Mutating a nanobody against STH1710

The target is the UPF0342 protein STH1710 from Bacillota, or possibly one domain of it: MYDHAHSLARALKESQEYKSFQAAREKIKGKPAAEQMIADFHKRQMELQAEVLQGKELTQEQKEGLERLYNVLIQDLDIRDYLMAEQRLGTLLSDVYKIIGEAVDVDLPFTK

The starting binder is a nanobody (VHH) of 112 residues: EVQLVESGGGLVQAGGSLRLSCVASGITINFPNAAWYRQPPGNERDWVATIMGGVTNYADSVKGRFTVSRDNAKNTLYLQMNSLEPEDTATYYCWDFFLGIWGQGTLVTVSS

Here is the predicted structure of the unmutated complex.
């Protein structure tokens, strides 16, 4: 079992998604303002996602506010590259997680 | 229930064009950060294109042939596919990074 888990981890580290993420992360490393903007964005998105999970509809102001936040973030090319790379890696990991969950016929809870 | 619904797939001859649509059901969003993926028969799901705010990005294999757009008045994400080739045959999925969900997919078959 653990030999296969280590092989998967190695394959993930060799992926284009991971390499692109690491390259993008290096470009924002040492830019505290950029790191803070990314952290604030993740916090805001998580807050809105939590409201949707509670069954609430997003208001027009919330939808426009999220779109405006993205438009501010993408003005910095390093932040833009980081967010795009982060999302592609996140999607890869989500696909791997789904494969595992379907194979063992269980939802793998509480990972995020 | 919140779902993503793709449409516009079908059978098309090589060199032809199709436009795929994706609409969120159960919630109105503006797709501020969304992507198209595709899964060729018997293969893994591949990234095709991303739109984040006003910026688009494409996989090398589709660049210049495919265009992502959205229509906020219709709450719809589009994938315009031109100069289609047999290797473009796949089930196409939209992904919304805020909702964190996949659609059911729409099948595109490109015949020679």
């Amino acid at each position: 079992m653990y030999d296969h888990a280590h092989s998967l981890a190695r394959a993930l580290k060799e992926s284009q998604e991971y390499k692109s993420f690491q390259a993008a992360r290096e470009k924002i490393k040492g830019k505290p303002a950029a790191e803070q903007m990314i952290a604030d964005f993740h916090k805001r998105q998580m807050e809105l996602q939590a409201e949707v999970l509670q069954g609430k509809e997003l208001t027009q102001e919330q939808k426009e506010g999220l779109e405006r936040l993205y438009n501010v973030l993408i003005q910095d090319l390093d932040i833009r590259d980081y967010l795009m790379a982060e999302q592609r890696l996140g999607t890869l990991l989500s696909d791997v997680y789904k494969i595992i969950g379907e194979a063992v016929d269980v939802d793998l809870p509480f990972t995020k | 229930e919140v779902q993503l619904v793709e449409s516009g797939g079908g059978l098309v001859q090589a060199g032809g064009s199709l436009r795929l649509s994706c609409v969120a059901s159960g919630i109105t969003i503006n797709f501020p950060n969304a992507a198209w993926y595709r899964q060729p028969p018997g293969n893994e799901r591949d990234w095709v294109a991303t739109i984040m705010g006003g910026v688009t990005n494409y996989a090398d294999s589709v660049k210049g042939r495919f265009t992502v757009s959205r229509d906020n008045a219709k709450n719809t994400l589009y994938l315009q596919m031109n100069s289609l080739e047999p290797e473009d045959t796949a089930t196409y999925y939209c992904w919304d990074f805020f909702l964190g969900i996949w659609g059911q997919g729409t099948l595109v078959t490109v015949s020679s």

The site is mostly helical. The nanobody's CDR1 lies against target Glu67 and Tyr70, and CDR2 covers Tyr70, Ile74 and Met84. CDR3 reaches target Gln87 and a patch running from Gln45 to Leu66, while the framework meets Arg88 and Thr91. Numbering is sequential along each chain, with no antibody scheme.

All structures and changes in binding here are computed, not measured in a laboratory. Each variant mutates the template, meaning the best design so far, and is compared with it.

T28Q + P32R + M52L + F97Y outperforms the starting design in silico and becomes the template. In CDR1, Arg32 gives up proline's contact with target Leu66 but forms a salt bridge to Glu67, while Gln28 only grazes Lys63, as threonine did. Leu52 in CDR2 keeps target Tyr70, Ile74 and Met84 but loses Leu83, and Tyr97 in CDR3 stays against Gln87. Binder Trp95 gains a hydrogen bond to target Thr91, as binder Asn33 and Tyr37 lose theirs to Tyr70 and Thr91. No single mutation can be credited.

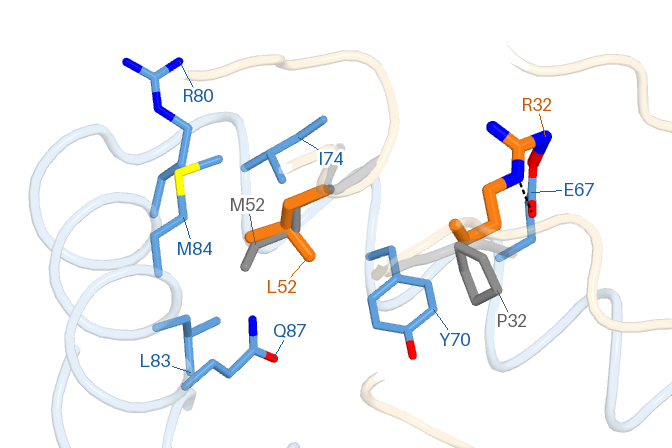
M52L and P32R near target Glu67, Tyr70, Ile74 and Met84, with old side chains gray, new ones orange and target residues blue. Each close-up shows one of several predicted models, with close polar atoms joined by dashes; only those that persist from model to model count as bonds in the text.

R32K + L52M + N57Q + Y97L is predicted to impair binding severely. No reliable pose emerges, so we can reason only from the template's contacts. Lys32 retains the charge that paired with target Glu67, Met52 restores the starting residue, and Gln57 lengthens a side chain resting on target Met84. Leu97 removes the ring against target Gln87, a plausible but unproven cause.

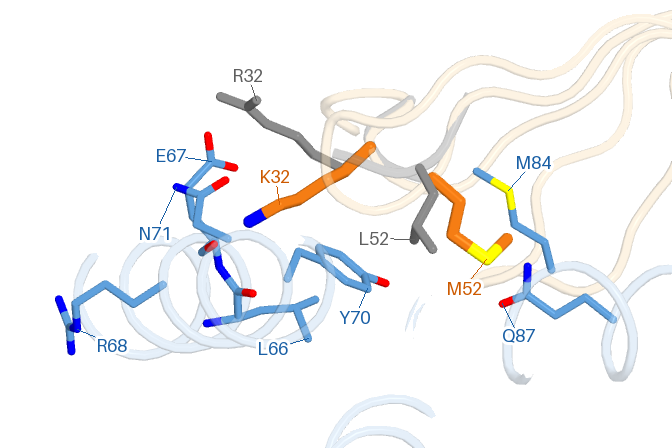
L52M and R32K laid onto the template's pose, near target Glu67, Tyr70 and Met84.

N33D + T50I + L52F + V55I is far inferior by the score. Asp33 still touches target Tyr70 but loses asparagine's hydrogen bond to Gln87. In CDR2, Ile50 adds target Arg88 to its Met84 contact, Phe52 trades Ile74 for Arg80 and Leu83, and Ile55 loses valine's packing, merely brushing Arg80. Farther away, binder Trp95 loses its bond to Thr91, and Phe98 its packing on Gln45 and Gln49. The added bulk may shift the whole nanobody.

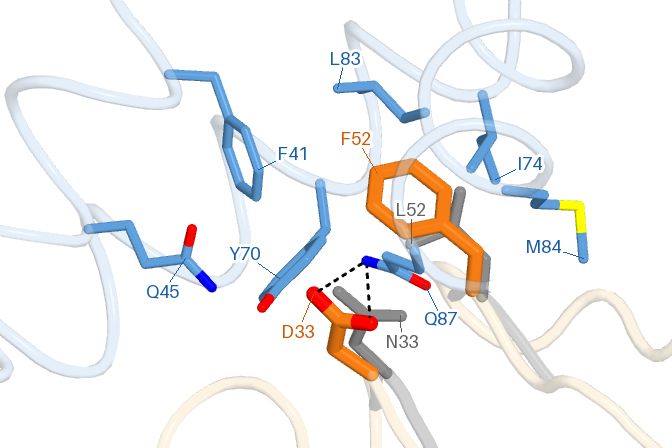
L52F and N33D near target Tyr70, Ile74, Leu83 and Gln87.

G54T + F98T underperforms badly in silico, with no trustworthy pose. Gly54 in CDR2 had hardly touched target Ile74. Phe98 in CDR3, however, had packed against target Gln45, Leu48, Gln49, Val52, Leu58 and Leu66, with a backbone hydrogen bond to Gln49. A small polar threonine cannot cover that largely hydrophobic patch, making F98T the likelier culprit.

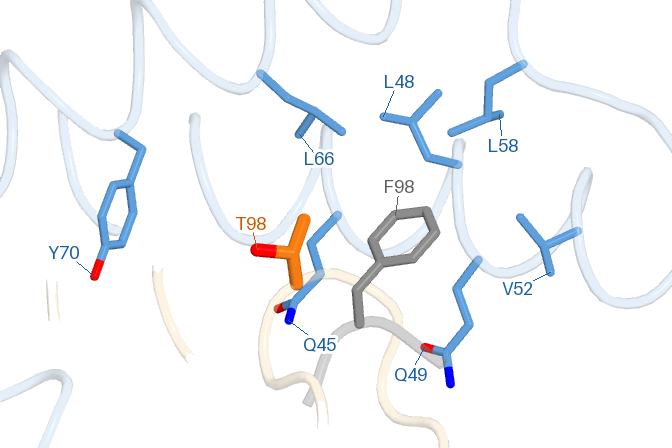
F98T near target Gln45, Leu48, Gln49, Val52, Leu58 and Leu66.

With R32N + N33Y, predicted binding falls sharply and the pose becomes uncertain. Asn32 cannot form the salt bridge to target Glu67. Tyr33 puts a large ring where asparagine fitted against target Tyr70 and bonded to Gln87, so crowding is a possible explanation.

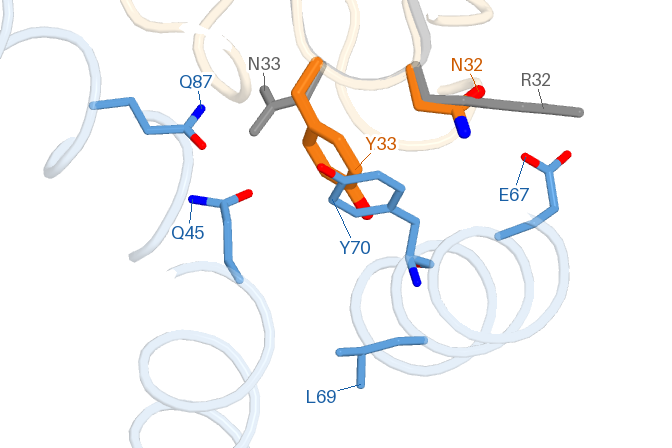
N33Y and R32N laid onto the template's pose, near target Glu67, Tyr70 and Gln87.

L52W + Y97V scores far below the template and yields no dependable pose. Tryptophan may be too large for leucine's place among target Tyr70, Ile74 and Met84, while valine offers much less surface to Gln87 than tyrosine. Either could be responsible.

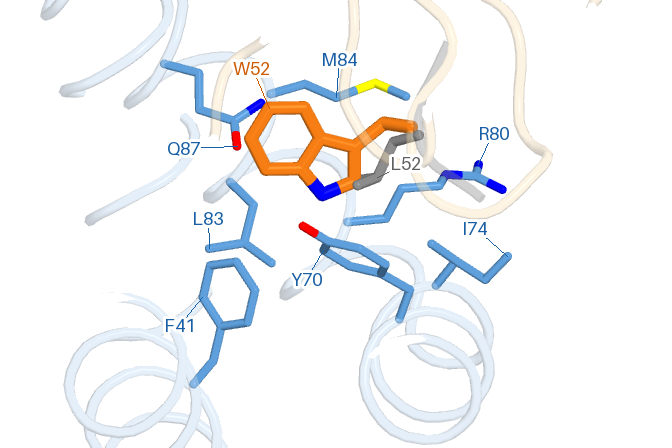
L52W laid onto the template's pose, near target Tyr70, Ile74 and Met84.

R32F + Y97F is also predicted to weaken binding greatly, leaving the pose unresolved. Position 32 loses its charge beside target Glu67, and position 97 its hydroxyl beside Gln87. Yet the starting design had neither and still docked, so the contacts do not explain a loss this large.

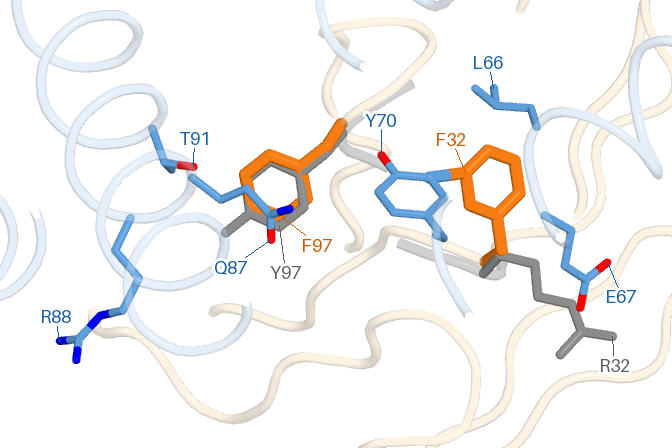
Y97F and R32F near target Glu67, Tyr70 and Gln87.

T50L + Y97V falls far short in silico, again without a credible pose. Leu50 enlarges a threonine that packed on target Met84, and Val97 removes the ring from Gln87. Every replacement of Tyr97 so far accompanies a large loss, which suggests that it matters, although none was made alone.

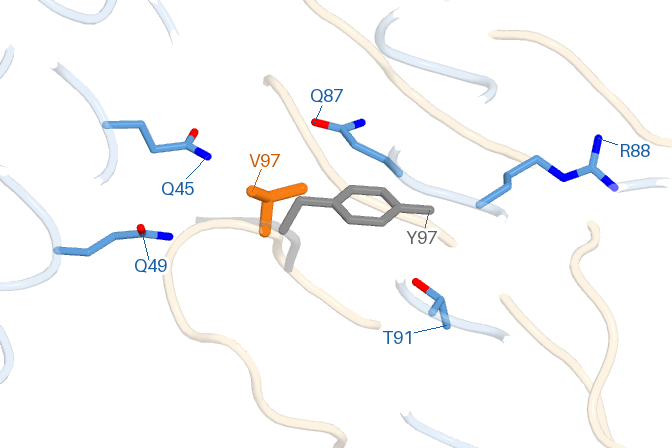
Y97V laid onto the template's pose, near target Gln87, Arg88 and Thr91.

G54S + G100R is predicted to improve binding, and both mutations enter the template. Where glycine only skimmed target Ile74, Ser54 makes a backbone hydrogen bond to Asn71. Arg100 in CDR3 lightly touches target Gln49, Gly90, Ser94 and Phe110, where glycine had no steady contact. Framework Trp102 gains a hydrogen bond to target Asp95, while binder Val55 leaves Met84. The new polar contacts may explain the gain, but the mutations cannot be separated.

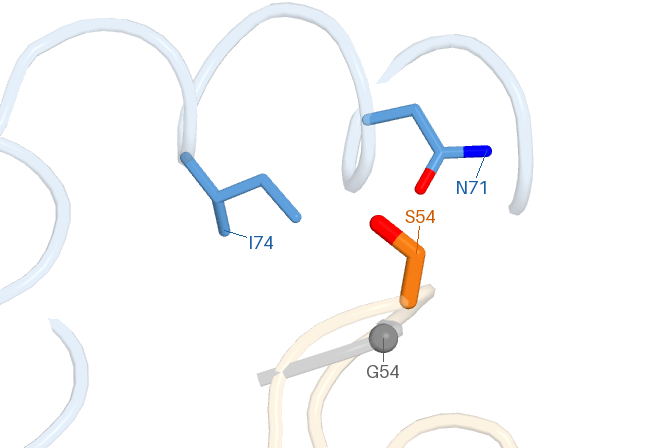
G54S near target Asn71 and Ile74.

W95D + Y97L + F98L + R100E underperforms by a wide margin in silico, and no pose is reliable. CDR3 loses the aromatic rings that met target Thr91, Gln87 and the patch around Leu48. It also acquires negative charges at 95 and 100, the latter replacing a loosely held arginine. Losing so much packing surface probably contributes.

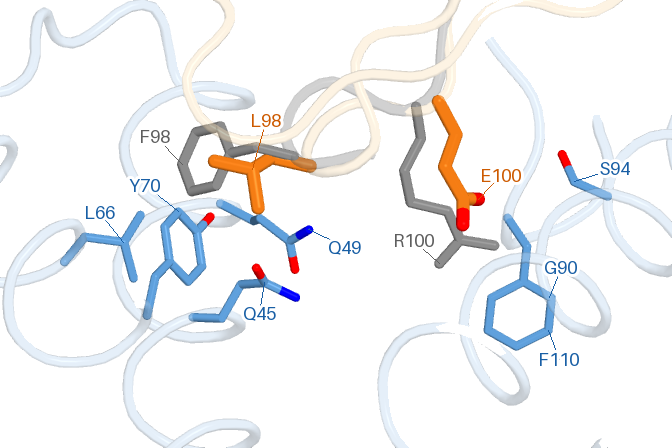
F98L and R100E laid onto the template's pose, near target Gln49, Leu66, Ser94 and Phe110.

R32F + V55I + N57V + R100K scores about level with the template and is not kept. Phe32 exchanges the salt bridge for packing on target Leu66, retaining Glu67 and Tyr70. Ile55 keeps target Ile74 but loses Arg80, Val57 stays on Met84, and Lys100 only brushes Gln49 and Lys112. Binder Asn30 gains a hydrogen bond to Glu67 and Trp47 gains Met84, while Leu52 loses Ile74. Phe32 is thus tolerable here, hinting that Y97F drove the loss in their earlier pairing, though the backgrounds differ.

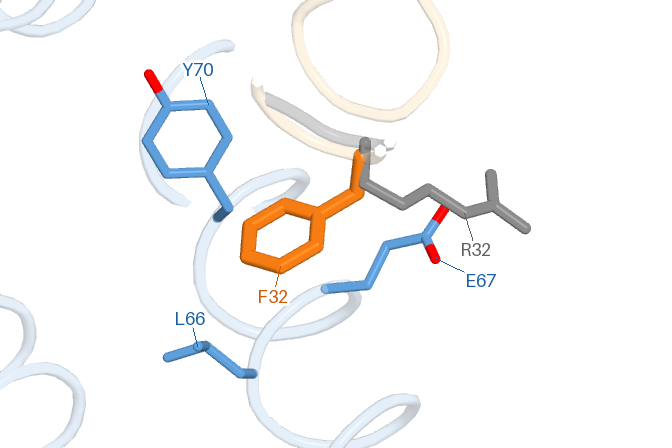
R32F near target Leu66, Glu67 and Tyr70.

R100F + I101K is markedly inferior by the score, with no convincing pose. Phe100 replaces a flexible, lightly engaged arginine with a hydrophobic ring. Lys101 puts a positive charge where isoleucine packed on target Lys112, so repulsion is a reasonable guess.

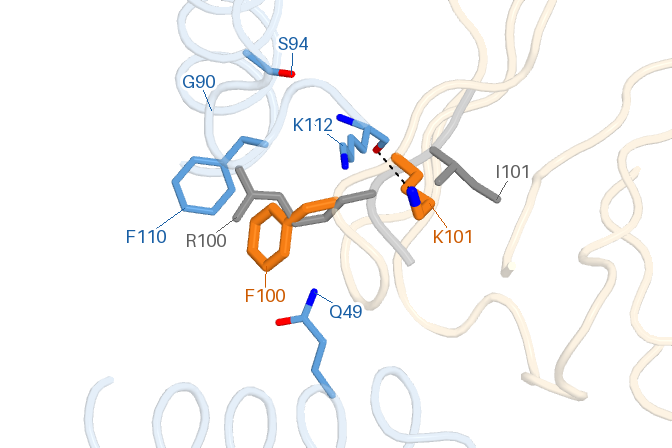
R100F and I101K near target Ser94, Phe110 and Lys112.

W95Y alone is predicted to impair binding heavily. Tryptophan both packed on and hydrogen-bonded to target Thr91, whereas tyrosine scarcely reaches it. Binder Tyr97 gains a backbone bond to target Gln45 and Leu99 gains packing on Val52, but Val55 loses Ile74, Phe98 loses Val52, and Trp102 loses its bond to Asp95. The indole's size and NH donor appear to help seat the whole interface.

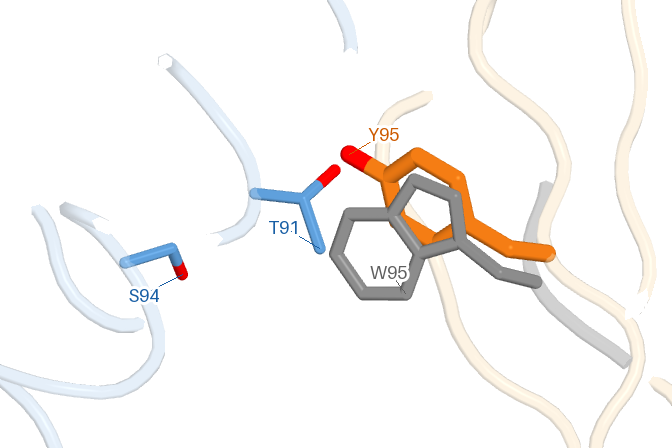
W95Y near target Thr91 and Ser94.

R32A outperforms the template in silico and is carried forward. Alanine still packs on target Glu67 and Tyr70, and the salt bridge goes with no new contact to replace it. That bridge is therefore dispensable in this design. The contacts do not explain the gain, though Glu67 already has a partner in the binder's framework Arg70.

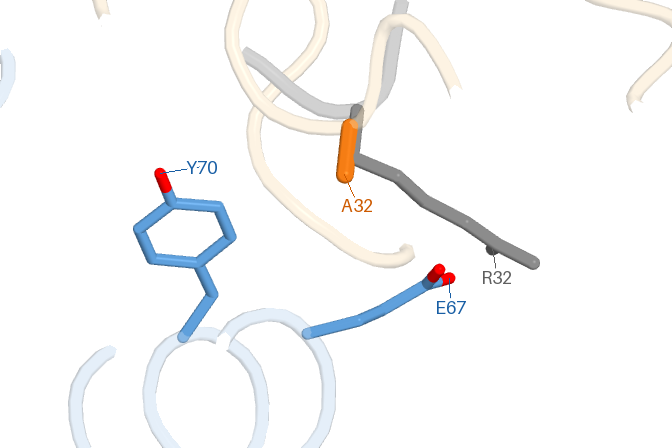
R32A near target Glu67 and Tyr70.

G53L + L99R scores far worse, and its pose cannot be trusted. Gly53 in CDR2 lay just within reach of target Tyr70 and Asn71, where leucine may not fit. Arg99 in CDR3 brings a charge to a position that grazed the hydrophobic target Val52. Either change could be at fault.

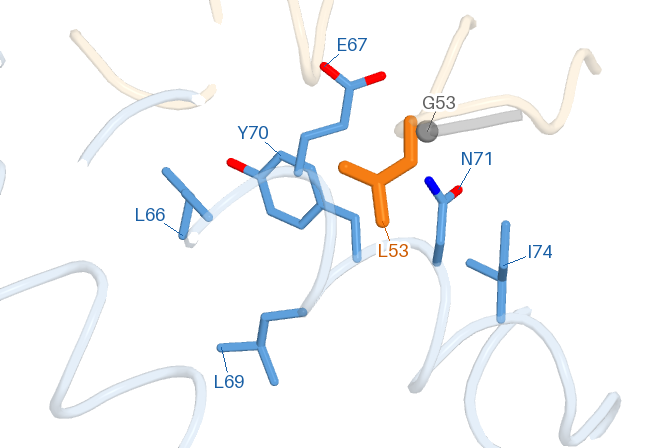
G53L laid onto the template's pose, near target Tyr70, Asn71 and Ile74.

G53D is predicted to impair binding and is discarded. Unlike glycine, Asp53 packs on target Asn71 and Ile74 and hydrogen-bonds to Asn71. Binder Asn30 also gains a bond to Glu67, and Val55 regains Met84. However, binder Ser54 loses its hydrogen bonds to Asn71, so the aspartate seems to displace a better-placed neighbor. New contacts need not mean a better interface.

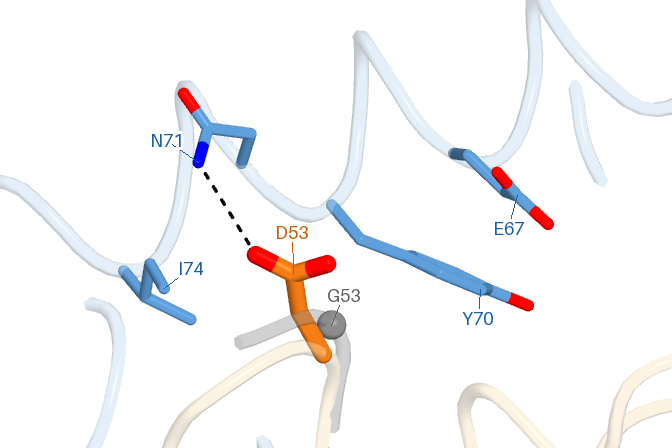
G53D near target Glu67, Tyr70, Asn71 and Ile74.

The best design overall carries T28Q + P32A + M52L + G54S + F97Y + G100R. It far outperforms the starting design in silico, and its interface is predicted with confidence.

Its sequence is: EVQLVESGGGLVQAGGSLRLSCVASGIQINFANAAWYRQPPGNERDWVATILGSVTNYADSVKGRFTVSRDNAKNTLYLQMNSLEPEDTATYYCWDYFLRIWGQGTLVTVSS

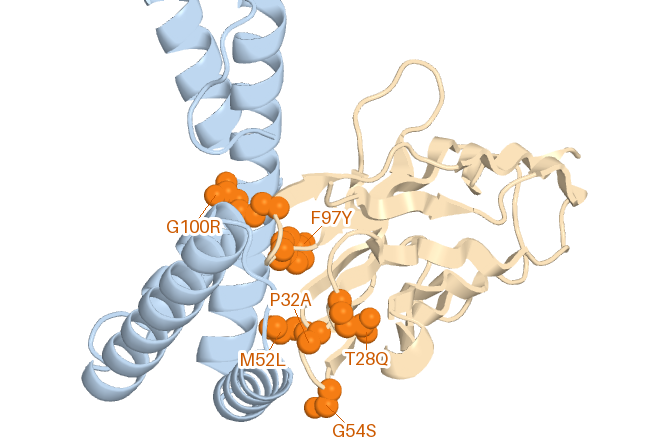
The final complex, with the target pale blue, the binder pale orange and side chains that differ from the start as orange spheres.

For this target, the predictions favor an aromatic CDR3. The firmest case is binder Trp95 on target Thr91, where even tyrosine is a poor substitute. Support for Phe98 on the patch around target Leu48, Val52 and Leu66, and for Tyr97 against Gln87, comes from combined mutations. Framework Trp102 and Arg70 add polar contacts to target Asp95 and Glu67.

Around target Tyr70, the predictions favor modest side chains: alanine over arginine at binder position 32, Asn33 bonding to Gln87, Leu52 against Ile74 and Met84, and Gly53 beside a Ser54 that bonds to Asn71. They argue against aspartate at 53 and, less directly, against more bulk at 33, 50, 52 or 53, positive charge at 99 or 101, and removing the rings of CDR3.